# Side chains at the interface of a RecX minibinder

How do you cover a helical surface that mixes aromatic rings and small hydrophobic side chains with acidic and basic groups? Nonpolar patches generally need close packing, while charged groups that lose their water need a partner in return. That is the problem posed by this site on the regulatory protein RecX from Pelotomaculum.

Target sequence: METELERAKTAAYRLLSCRRRTKHEIEQRLEQKGFSRDITVQVLTVLADYGYINDREFACFWIEQRLAKKGFRLIKQELLVKGVEAEIIGECLAAAGEEAEYTAAMQQALKKVESSSGNYSFTRLAGFLERRGFSYDTIGRVCRDISGKAGLA

Starting binder, a 70-residue minibinder: SEIERKARELIGLILKHARLIVASVEEYERKAATGGPAERRRAGQIAQNNIAVDLMIIRVLLRKLERLLQ

Predicted structure:
Amino acid sequence: METELERAKTAAYRLLSCRRRTKHEIEQRLEQKGFSRDITVQVLTVLADYGYINDREFACFWIEQRLAKKGFRLIKQELLVKGVEAEIIGECLAAAGEEAEYTAAMQQALKKVESSSGNYSFTRLAGFLERRGFSYDTIGRVCRDISGKAGLA
Amino acid sequence: SEIERKARELIGLILKHARLIVASVEEYERKAATGGPAERRRAGQIAQNNIAVDLMIIRVLLRKLERLLQ
Repeated sequence: METELERAKTAAYRLLSCRRRTKHEIEQRLEQKGFSRDITVQVLTVLADYGYINDREFACFWIEQRLAKKGFRLIKQELLVKGVEAEIIGECLAAAGEEAEYTAAMQQALKKVESSSGNYSFTRLAGFLERRGFSYDTIGRVCRDISGKAGLA
Repeated sequence: SEIERKARELIGLILKHARLIVASVEEYERKAATGGPAERRRAGQIAQNNIAVDLMIIRVLLRKLERLLQ
């Protein structure tokens, strides 16, 4: 006969087998499945003690994955919503570095320029990058580098 | 307070981008002083584009500051 704790551990392991999760995400999913708070806390403690959940490792992975689509300002918001502490997020963003964000932003900016049939301006390009959540230093660097390399209007 | 810290950060960014506008004007002046008409037009277009970007960034930052201070 399986106890509530054993069922909760099994549910948590199943969630983790699908993808990486934060502590908060596991907590929410166990509560949604109807497990008691006492059982949920016990599972989270076991998972953290064995290293099966680690919010710092999650944040670093998330940053690497999301830079294909979003800049650091929005990635920070996503990680906050997922329950990662702000200090950990800041450390992971600093570790990823401004150059990684620049590379991602430049790639998106070049795709935007190439997909535009002459209907773009640098103000619209900067606005596009801003809506994607890139830092303001990165937006300025990318736009300046594109403007200087083109050299022609 | 947290509001004061955030406001100082936004103001710092606004000032940084304003200084970048000044730098763009100075770079244009250097290039225009030594170039022919085509080089002046090219330098002017680059400066105009760069200034427009920094102005957009400043506008976004000002809106954020206004919302923060209500």

All structures and outcomes here are computational predictions for the binding interface, with nothing measured. Each round makes one change to the binder and is compared with the reference, meaning the best design up to that point.

At the start, binder helix 2 supplies most of the contacts, running from the target's F122 and R144 across to its Y136. Helix 1 adds a salt bridge to the target's D137.

## The C-terminus, the loop and the contacts near the target's Y136

Round 1 changes Q to S at position 70, the binder's last residue, which has no steady contact with RecX. The variant behaves in the prediction as a binder equivalent to the reference. Serine finds no partner either, so shortening this polar side chain probably goes unnoticed at the interface. The starting design remains the reference.

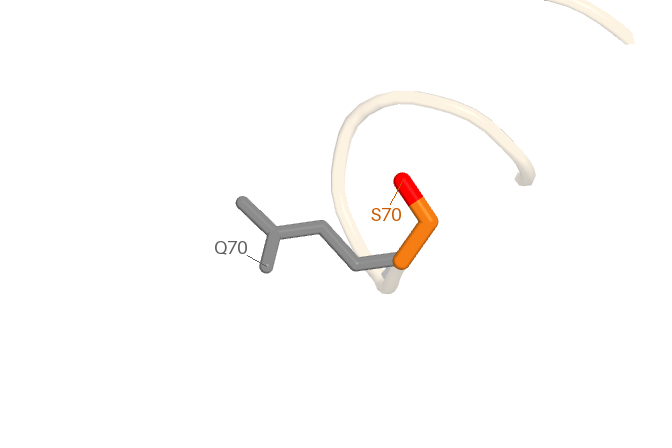
Q to S at position 70, with the old side chain gray and the new one orange; target residues, blue in these close-ups, are too distant to appear here. Each close-up shows one of several predicted models, with close polar atoms joined by dashes; the description keeps to bonds found in a majority of the models.

Round 2 changes K to H at position 16, where the helix 1 lysine forms the salt bridge with the target's D137. This is expected to weaken binding greatly, and lysine stays. Histidine only grazes D137. It is shorter than lysine and mostly uncharged at neutral pH, so it probably lacks both the reach and the charge to pair with the carboxylate.

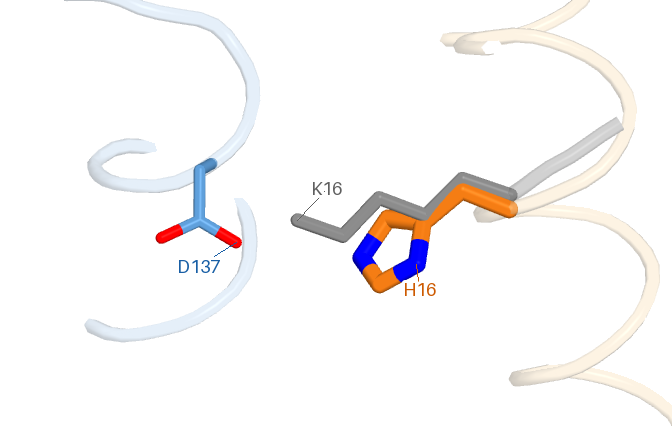
K to H at position 16, with the target's D137.

Round 3 changes G to S at position 36, a loop residue with no lasting target contact. The computed call is no real difference. Serine also stays clear of RecX, and the loop apparently tolerates a small side chain. The change is not carried forward.

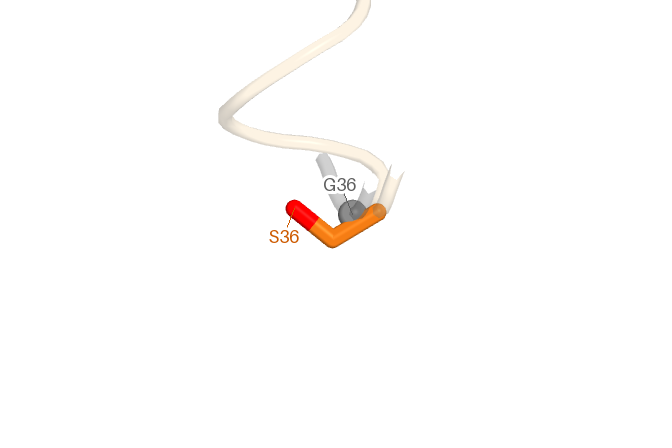
G to S at position 36, with no target residue close enough to draw.

Round 4 changes V to H at position 60, where the helix 2 valine rests against the target's E130 and Y136. The predicted affinity for the target falls sharply, so valine is kept. The variant cannot be placed on RecX with confidence, which leaves no new contacts to interpret. One plausible explanation is that a larger, polar ring does not fit the space that a compact hydrophobic side chain fills.

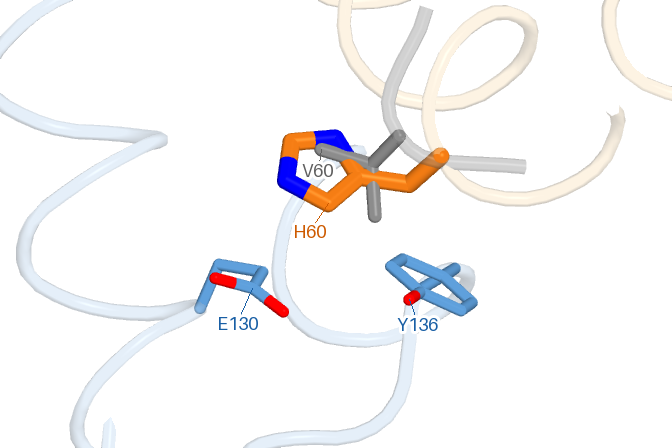
V to H at position 60, with the target's E130 and Y136.

## Helix 1 and the target's R144 and Y136

Round 5 changes L to P at position 20, where leucine just brushes the target's R144. The modelled hold on the target loosens, and the change is dropped. Proline makes the same faint contact, so the cause is more likely in the backbone. Proline has no amide hydrogen to donate and tends to bend a helix, which could disturb the rest of helix 1.

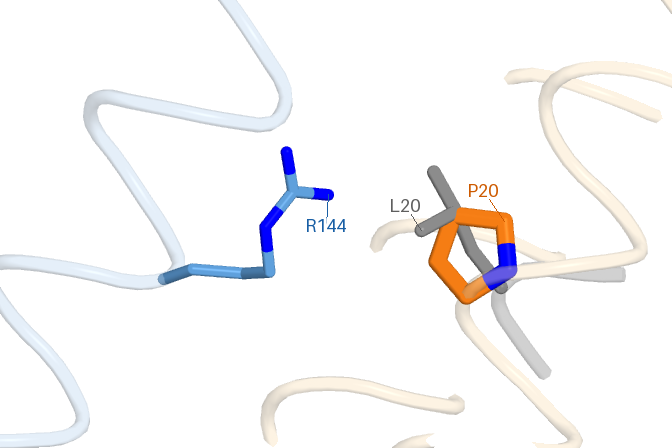
L to P at position 20, with the target's R144.

Round 6 changes L to Q at position 13, where leucine lies at the very edge of the target's Y136. The predicted binding outcome, compared with the reference, is a gain, and this variant becomes the new reference. Glutamine touches Y136 just as lightly, so its contacts do not explain the result. A polar, helix-friendly side chain may suit this rim position, but that is a guess.

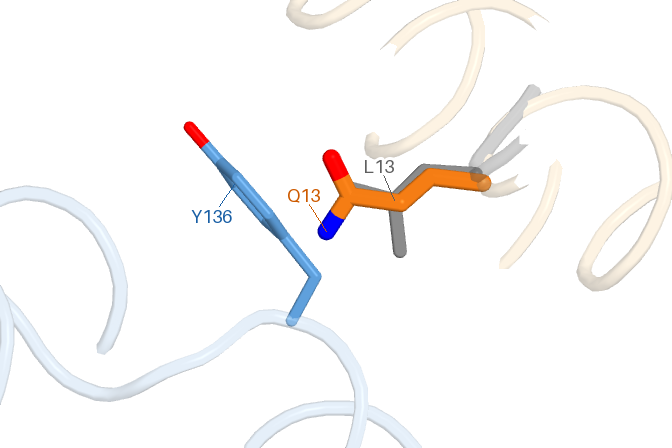
L to Q at position 13, with the target's Y136.

Round 7 moves to helix 2 and changes D to S at position 54, where aspartate forms a salt bridge with the target's R144. The variant is predicted to be a severely compromised binder and is discarded. No reliable bound arrangement emerges. Serine is neutral and shorter, so it likely leaves the arginine without a countercharge just where the binder covers it.

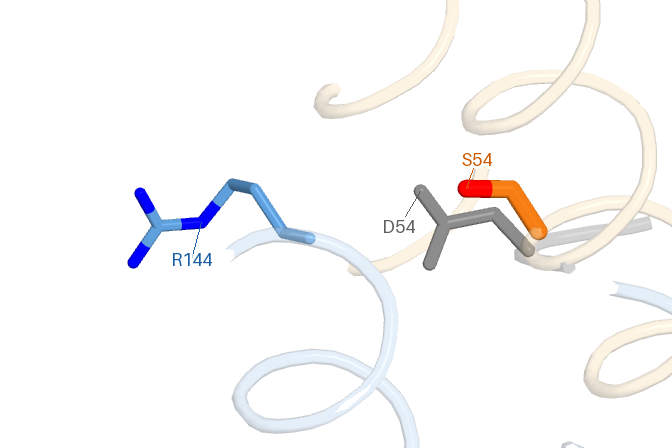
D to S at position 54, with the target's R144.

Round 8 changes A to G at position 38, a helix 2 alanine with no consistent contact with RecX. This is expected to leave binding about as it is. Glycine makes no contact either. It usually destabilizes helices, but any such cost does not seem to reach the interface, and the reference keeps alanine.

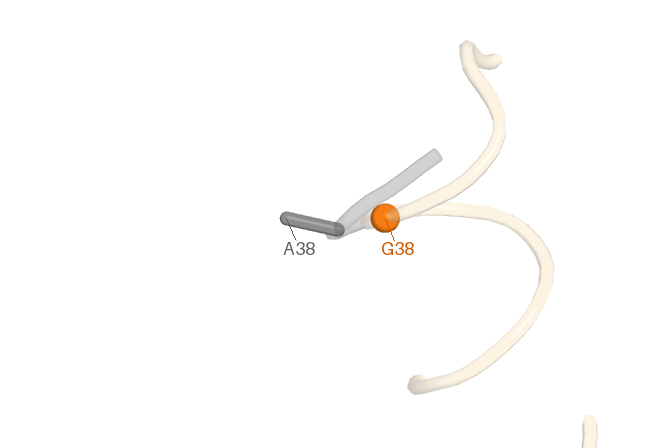
A to G at position 38, with no target residue near enough to show.

Round 9 changes I to V at position 11, a helix 1 residue that does not steadily touch the target. The call from the prediction is essentially no difference, so isoleucine stays. Valine also sits off the interface. Elsewhere, the binder's L20 loses the packing it has against the target's R144 in the current reference, which suggests that this contact contributes little.

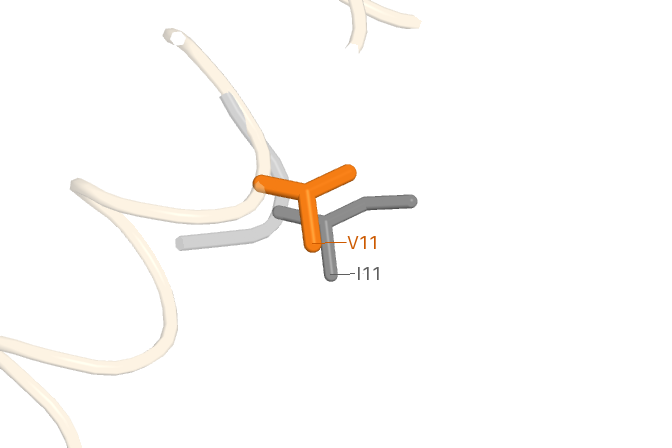
I to V at position 11, with no target residue in drawing range.

Round 10 changes H to F at position 17, where the helix 1 histidine lies against the target's Y136. The computed affinity rises, and phenylalanine joins Q13 in the reference. The new ring packs against the same tyrosine, while the binder's L20 again gives up its packing on the target's R144. Phenylalanine probably offers Y136 a broader nonpolar face, without the cost of stripping water from histidine's nitrogens.

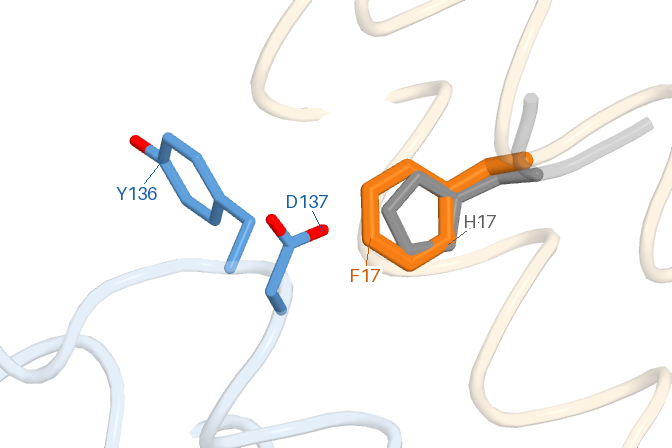
H to F at position 17, with the target's Y136 and D137.

## Around the target's D137, S147 and Y136

Round 11 changes K to T at position 16, where lysine still pairs with the target's D137. The binder's predicted hold loosens drastically, and lysine is retained. Threonine makes no steady contact with RecX. Histidine and threonine differ a good deal, yet both lose the salt bridge and both fare much worse, which points to a need for a long, positively charged side chain.

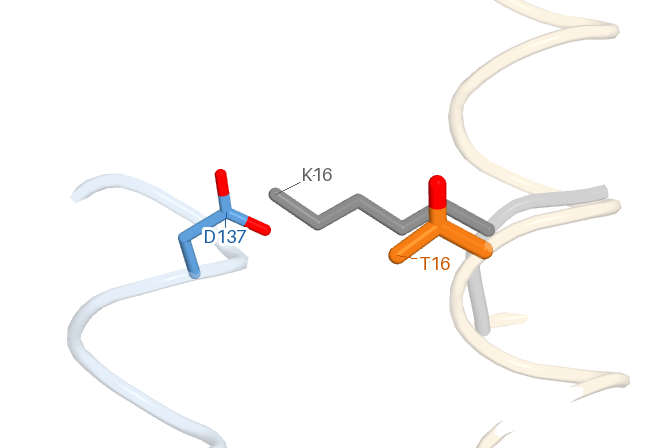
K to T at position 16, with the target's D137.

Round 12 changes N to H at position 50, where the helix 2 asparagine packs against the target's R144 and hydrogen bonds to its S147. Against the reference, the modelled outcome is a large loss, so asparagine stays. Histidine keeps both interactions, and the local contacts therefore do not account for the drop. Farther along the helix, the binder's R42 loses its packing on the target's L152. The bulkier ring may shift how this end of helix 2 sits.

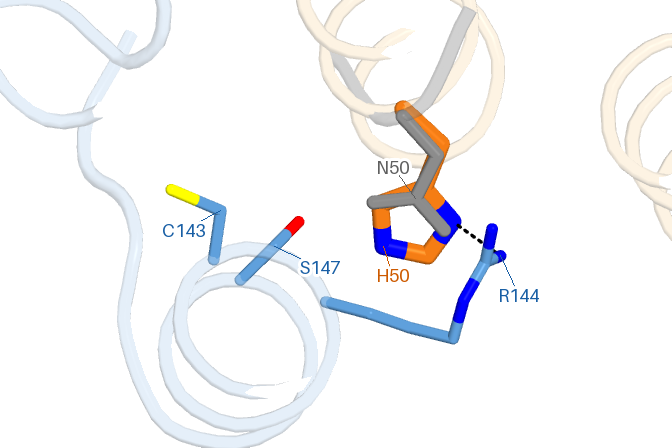
N to H at position 50, with the target's C143, R144 and S147.

Round 13 changes F to L at position 17, where phenylalanine packs against the target's Y136. In the model this variant behaves as a badly compromised binder, and F17 is kept. Leucine has no lasting contact with the target. Both histidine and phenylalanine reach the tyrosine, so hydrophobicity alone seems insufficient here. The position appears to need a flat ring, preferably a nonpolar one.

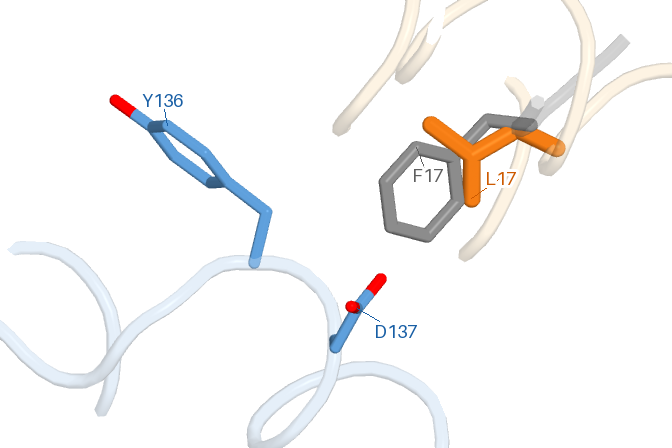
F to L at position 17, with the target's Y136 and D137.

Round 14 changes I to Q at position 57, where the helix 2 isoleucine nestles against the target's Y136 and I139. This is expected to weaken binding severely and is not adopted. The prediction no longer settles on a trustworthy complex. Glutamine would put an amide into a hydrophobic patch, probably without hydrogen bond partners to replace the water it loses.

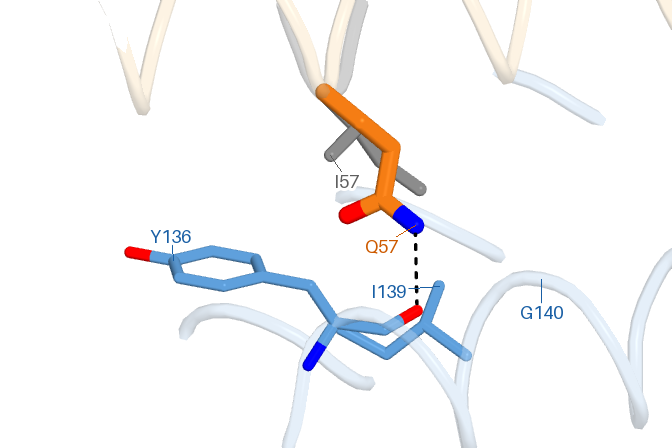
I to Q at position 57, with the target's Y136, I139 and G140.

## The target's F122 to E130 helix and the rim by R144

Round 15 changes N to P at position 49, where asparagine leans on the target's F122. The predicted call is worse, and asparagine remains. Proline still packs against F122, so the loss is not a matter of a missing contact. As at position 20, the likely trouble is a proline inside a helix, here the one that carries most of the interface.

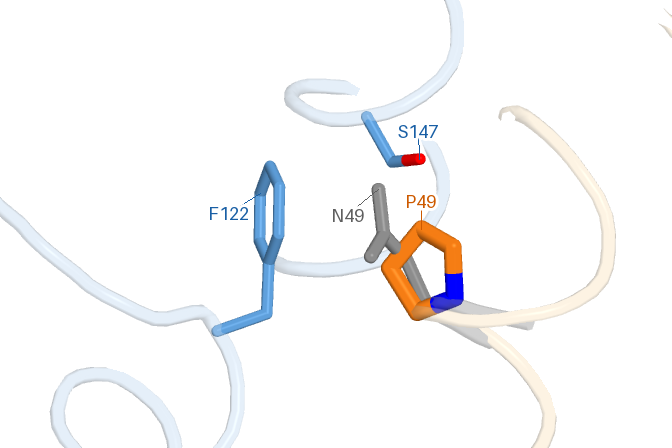
N to P at position 49, with the target's F122 and S147.

Round 16 changes M to Y at position 56, where methionine in the current reference packs against only the target's A126. The predicted affinity rises, and the tyrosine variant becomes the reference. The ring spreads across the target's T123, A126, G127 and E130, and the side chain hydrogen bonds to E130. Alanine and glycine leave a shallow stretch on a helix surface, which a flat ring plausibly covers well. This round alone cannot separate the packing from the hydrogen bond.

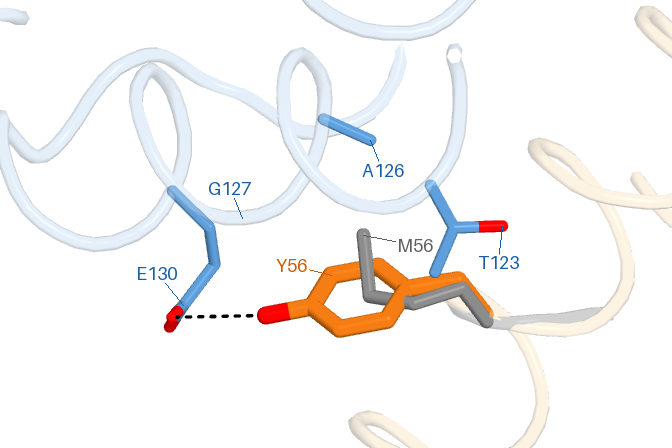
M to Y at position 56, with the target's T123, A126, G127 and E130.

Round 17 changes L to E at position 20, where the helix 1 leucine only skims the target's R144. The computed hold on the target is about unchanged, so leucine stays. Glutamate also just grazes the arginine and forms no salt bridge, a reminder that an opposite charge nearby need not become a partner. Tolerance of such a different side chain supports the idea that proline's problem here is its backbone.

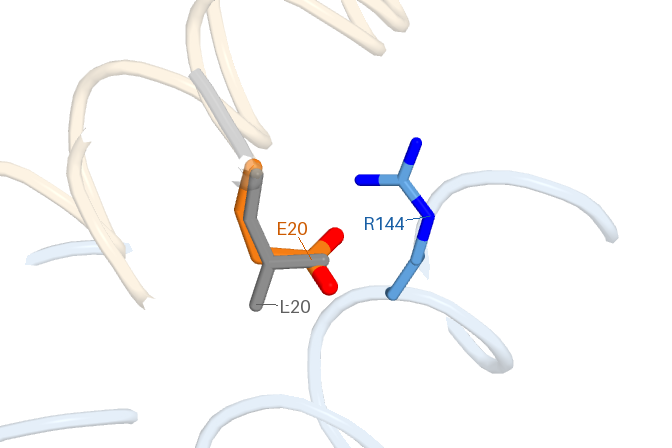
L to E at position 20, with the target's R144.

Round 18 changes Y to F at position 56, where tyrosine covers the target's T123, A126, G127 and E130 and hydrogen bonds to E130. The predicted binding outcome relative to the reference is a wash, and tyrosine is retained. Phenylalanine packs against the same residues without the hydrogen bond. Since only the hydroxyl is removed, the ring's packing appears to supply most of the benefit.

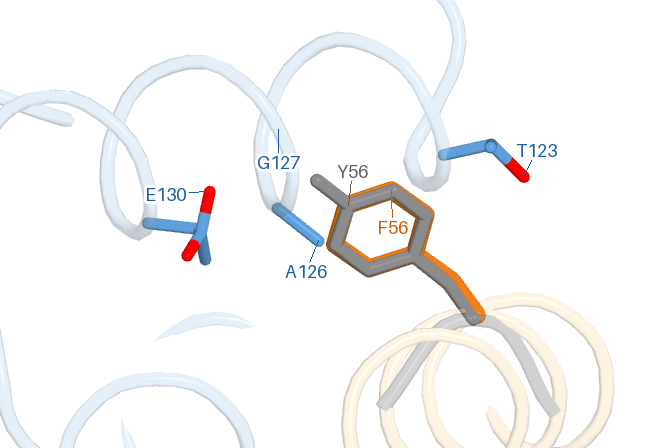
Y to F at position 56, with the target's T123, A126, G127 and E130.

Round 19 changes Y to L at position 56, starting from the same tyrosine lying across the target's T123 to E130 stretch. The variant is modelled as a compromised binder, so tyrosine stays. Leucine reaches the target's T123 and A126 but neither G127 nor E130. Methionine and leucine both cover less of this surface than the aromatic rings, which likely explains why they trail tyrosine.

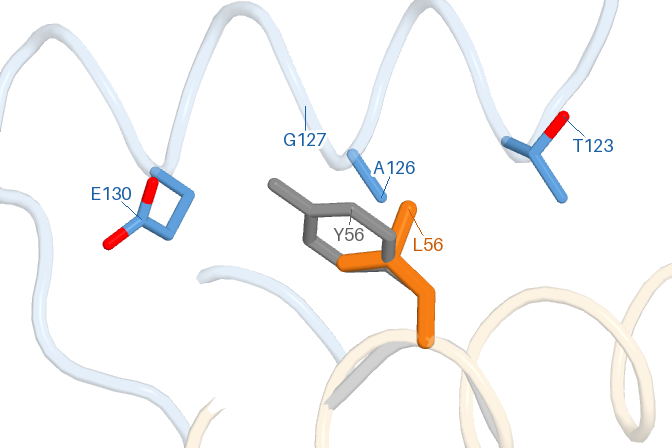
Y to L at position 56, with the target's T123, A126, G127 and E130.

## The full interface

The best design overall is the round 16 variant, which carries L to Q at position 13, H to F at position 17 and M to Y at position 56. It is predicted to bind far better than the starting design, with a confidently modelled interface.

Final binder: SEIERKARELIGQILKFARLIVASVEEYERKAATGGPAERRRAGQIAQNNIAVDLYIIRVLLRKLERLLQ

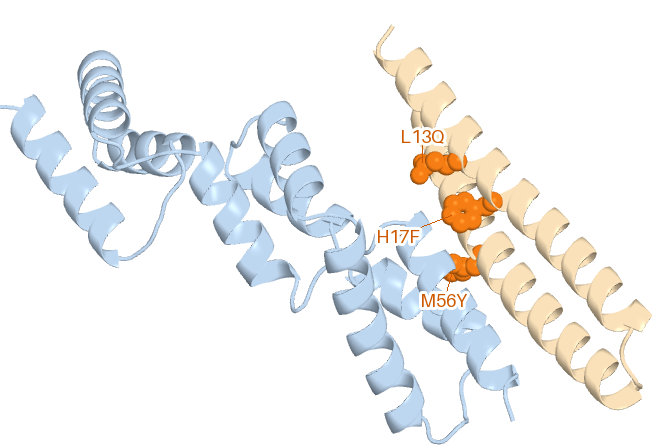
The whole final complex, with the target pale blue, the binder pale orange and the side chains that differ from the start as orange spheres.

The predictions favor a hydrophobic center on helix 2, with the binder's I57 against the target's Y136 and I139 and a compact V60 beside Y136. Aromatic rings are preferred on either side: phenylalanine at position 17 against the target's Y136, and tyrosine or phenylalanine at position 56 over its T123, A126, G127 and E130. The binder's V53 and L61 add packing, though neither is tested by a change.

Among the polar contacts, the predictions favor a long positive side chain at position 16 for the target's D137, an acid at position 54 for its R144, and asparagine at position 50 by its S147. Glutamine is preferred to leucine at position 13 for reasons that remain unclear. Positions 11, 36, 38 and 70 tolerate the small changes tried, and position 20 accepts glutamate.

What the predictions disfavor is breaking either salt bridge, putting polar groups at positions 57 or 60, enlarging position 50 to histidine, replacing either aromatic ring with leucine, and placing proline within the helices.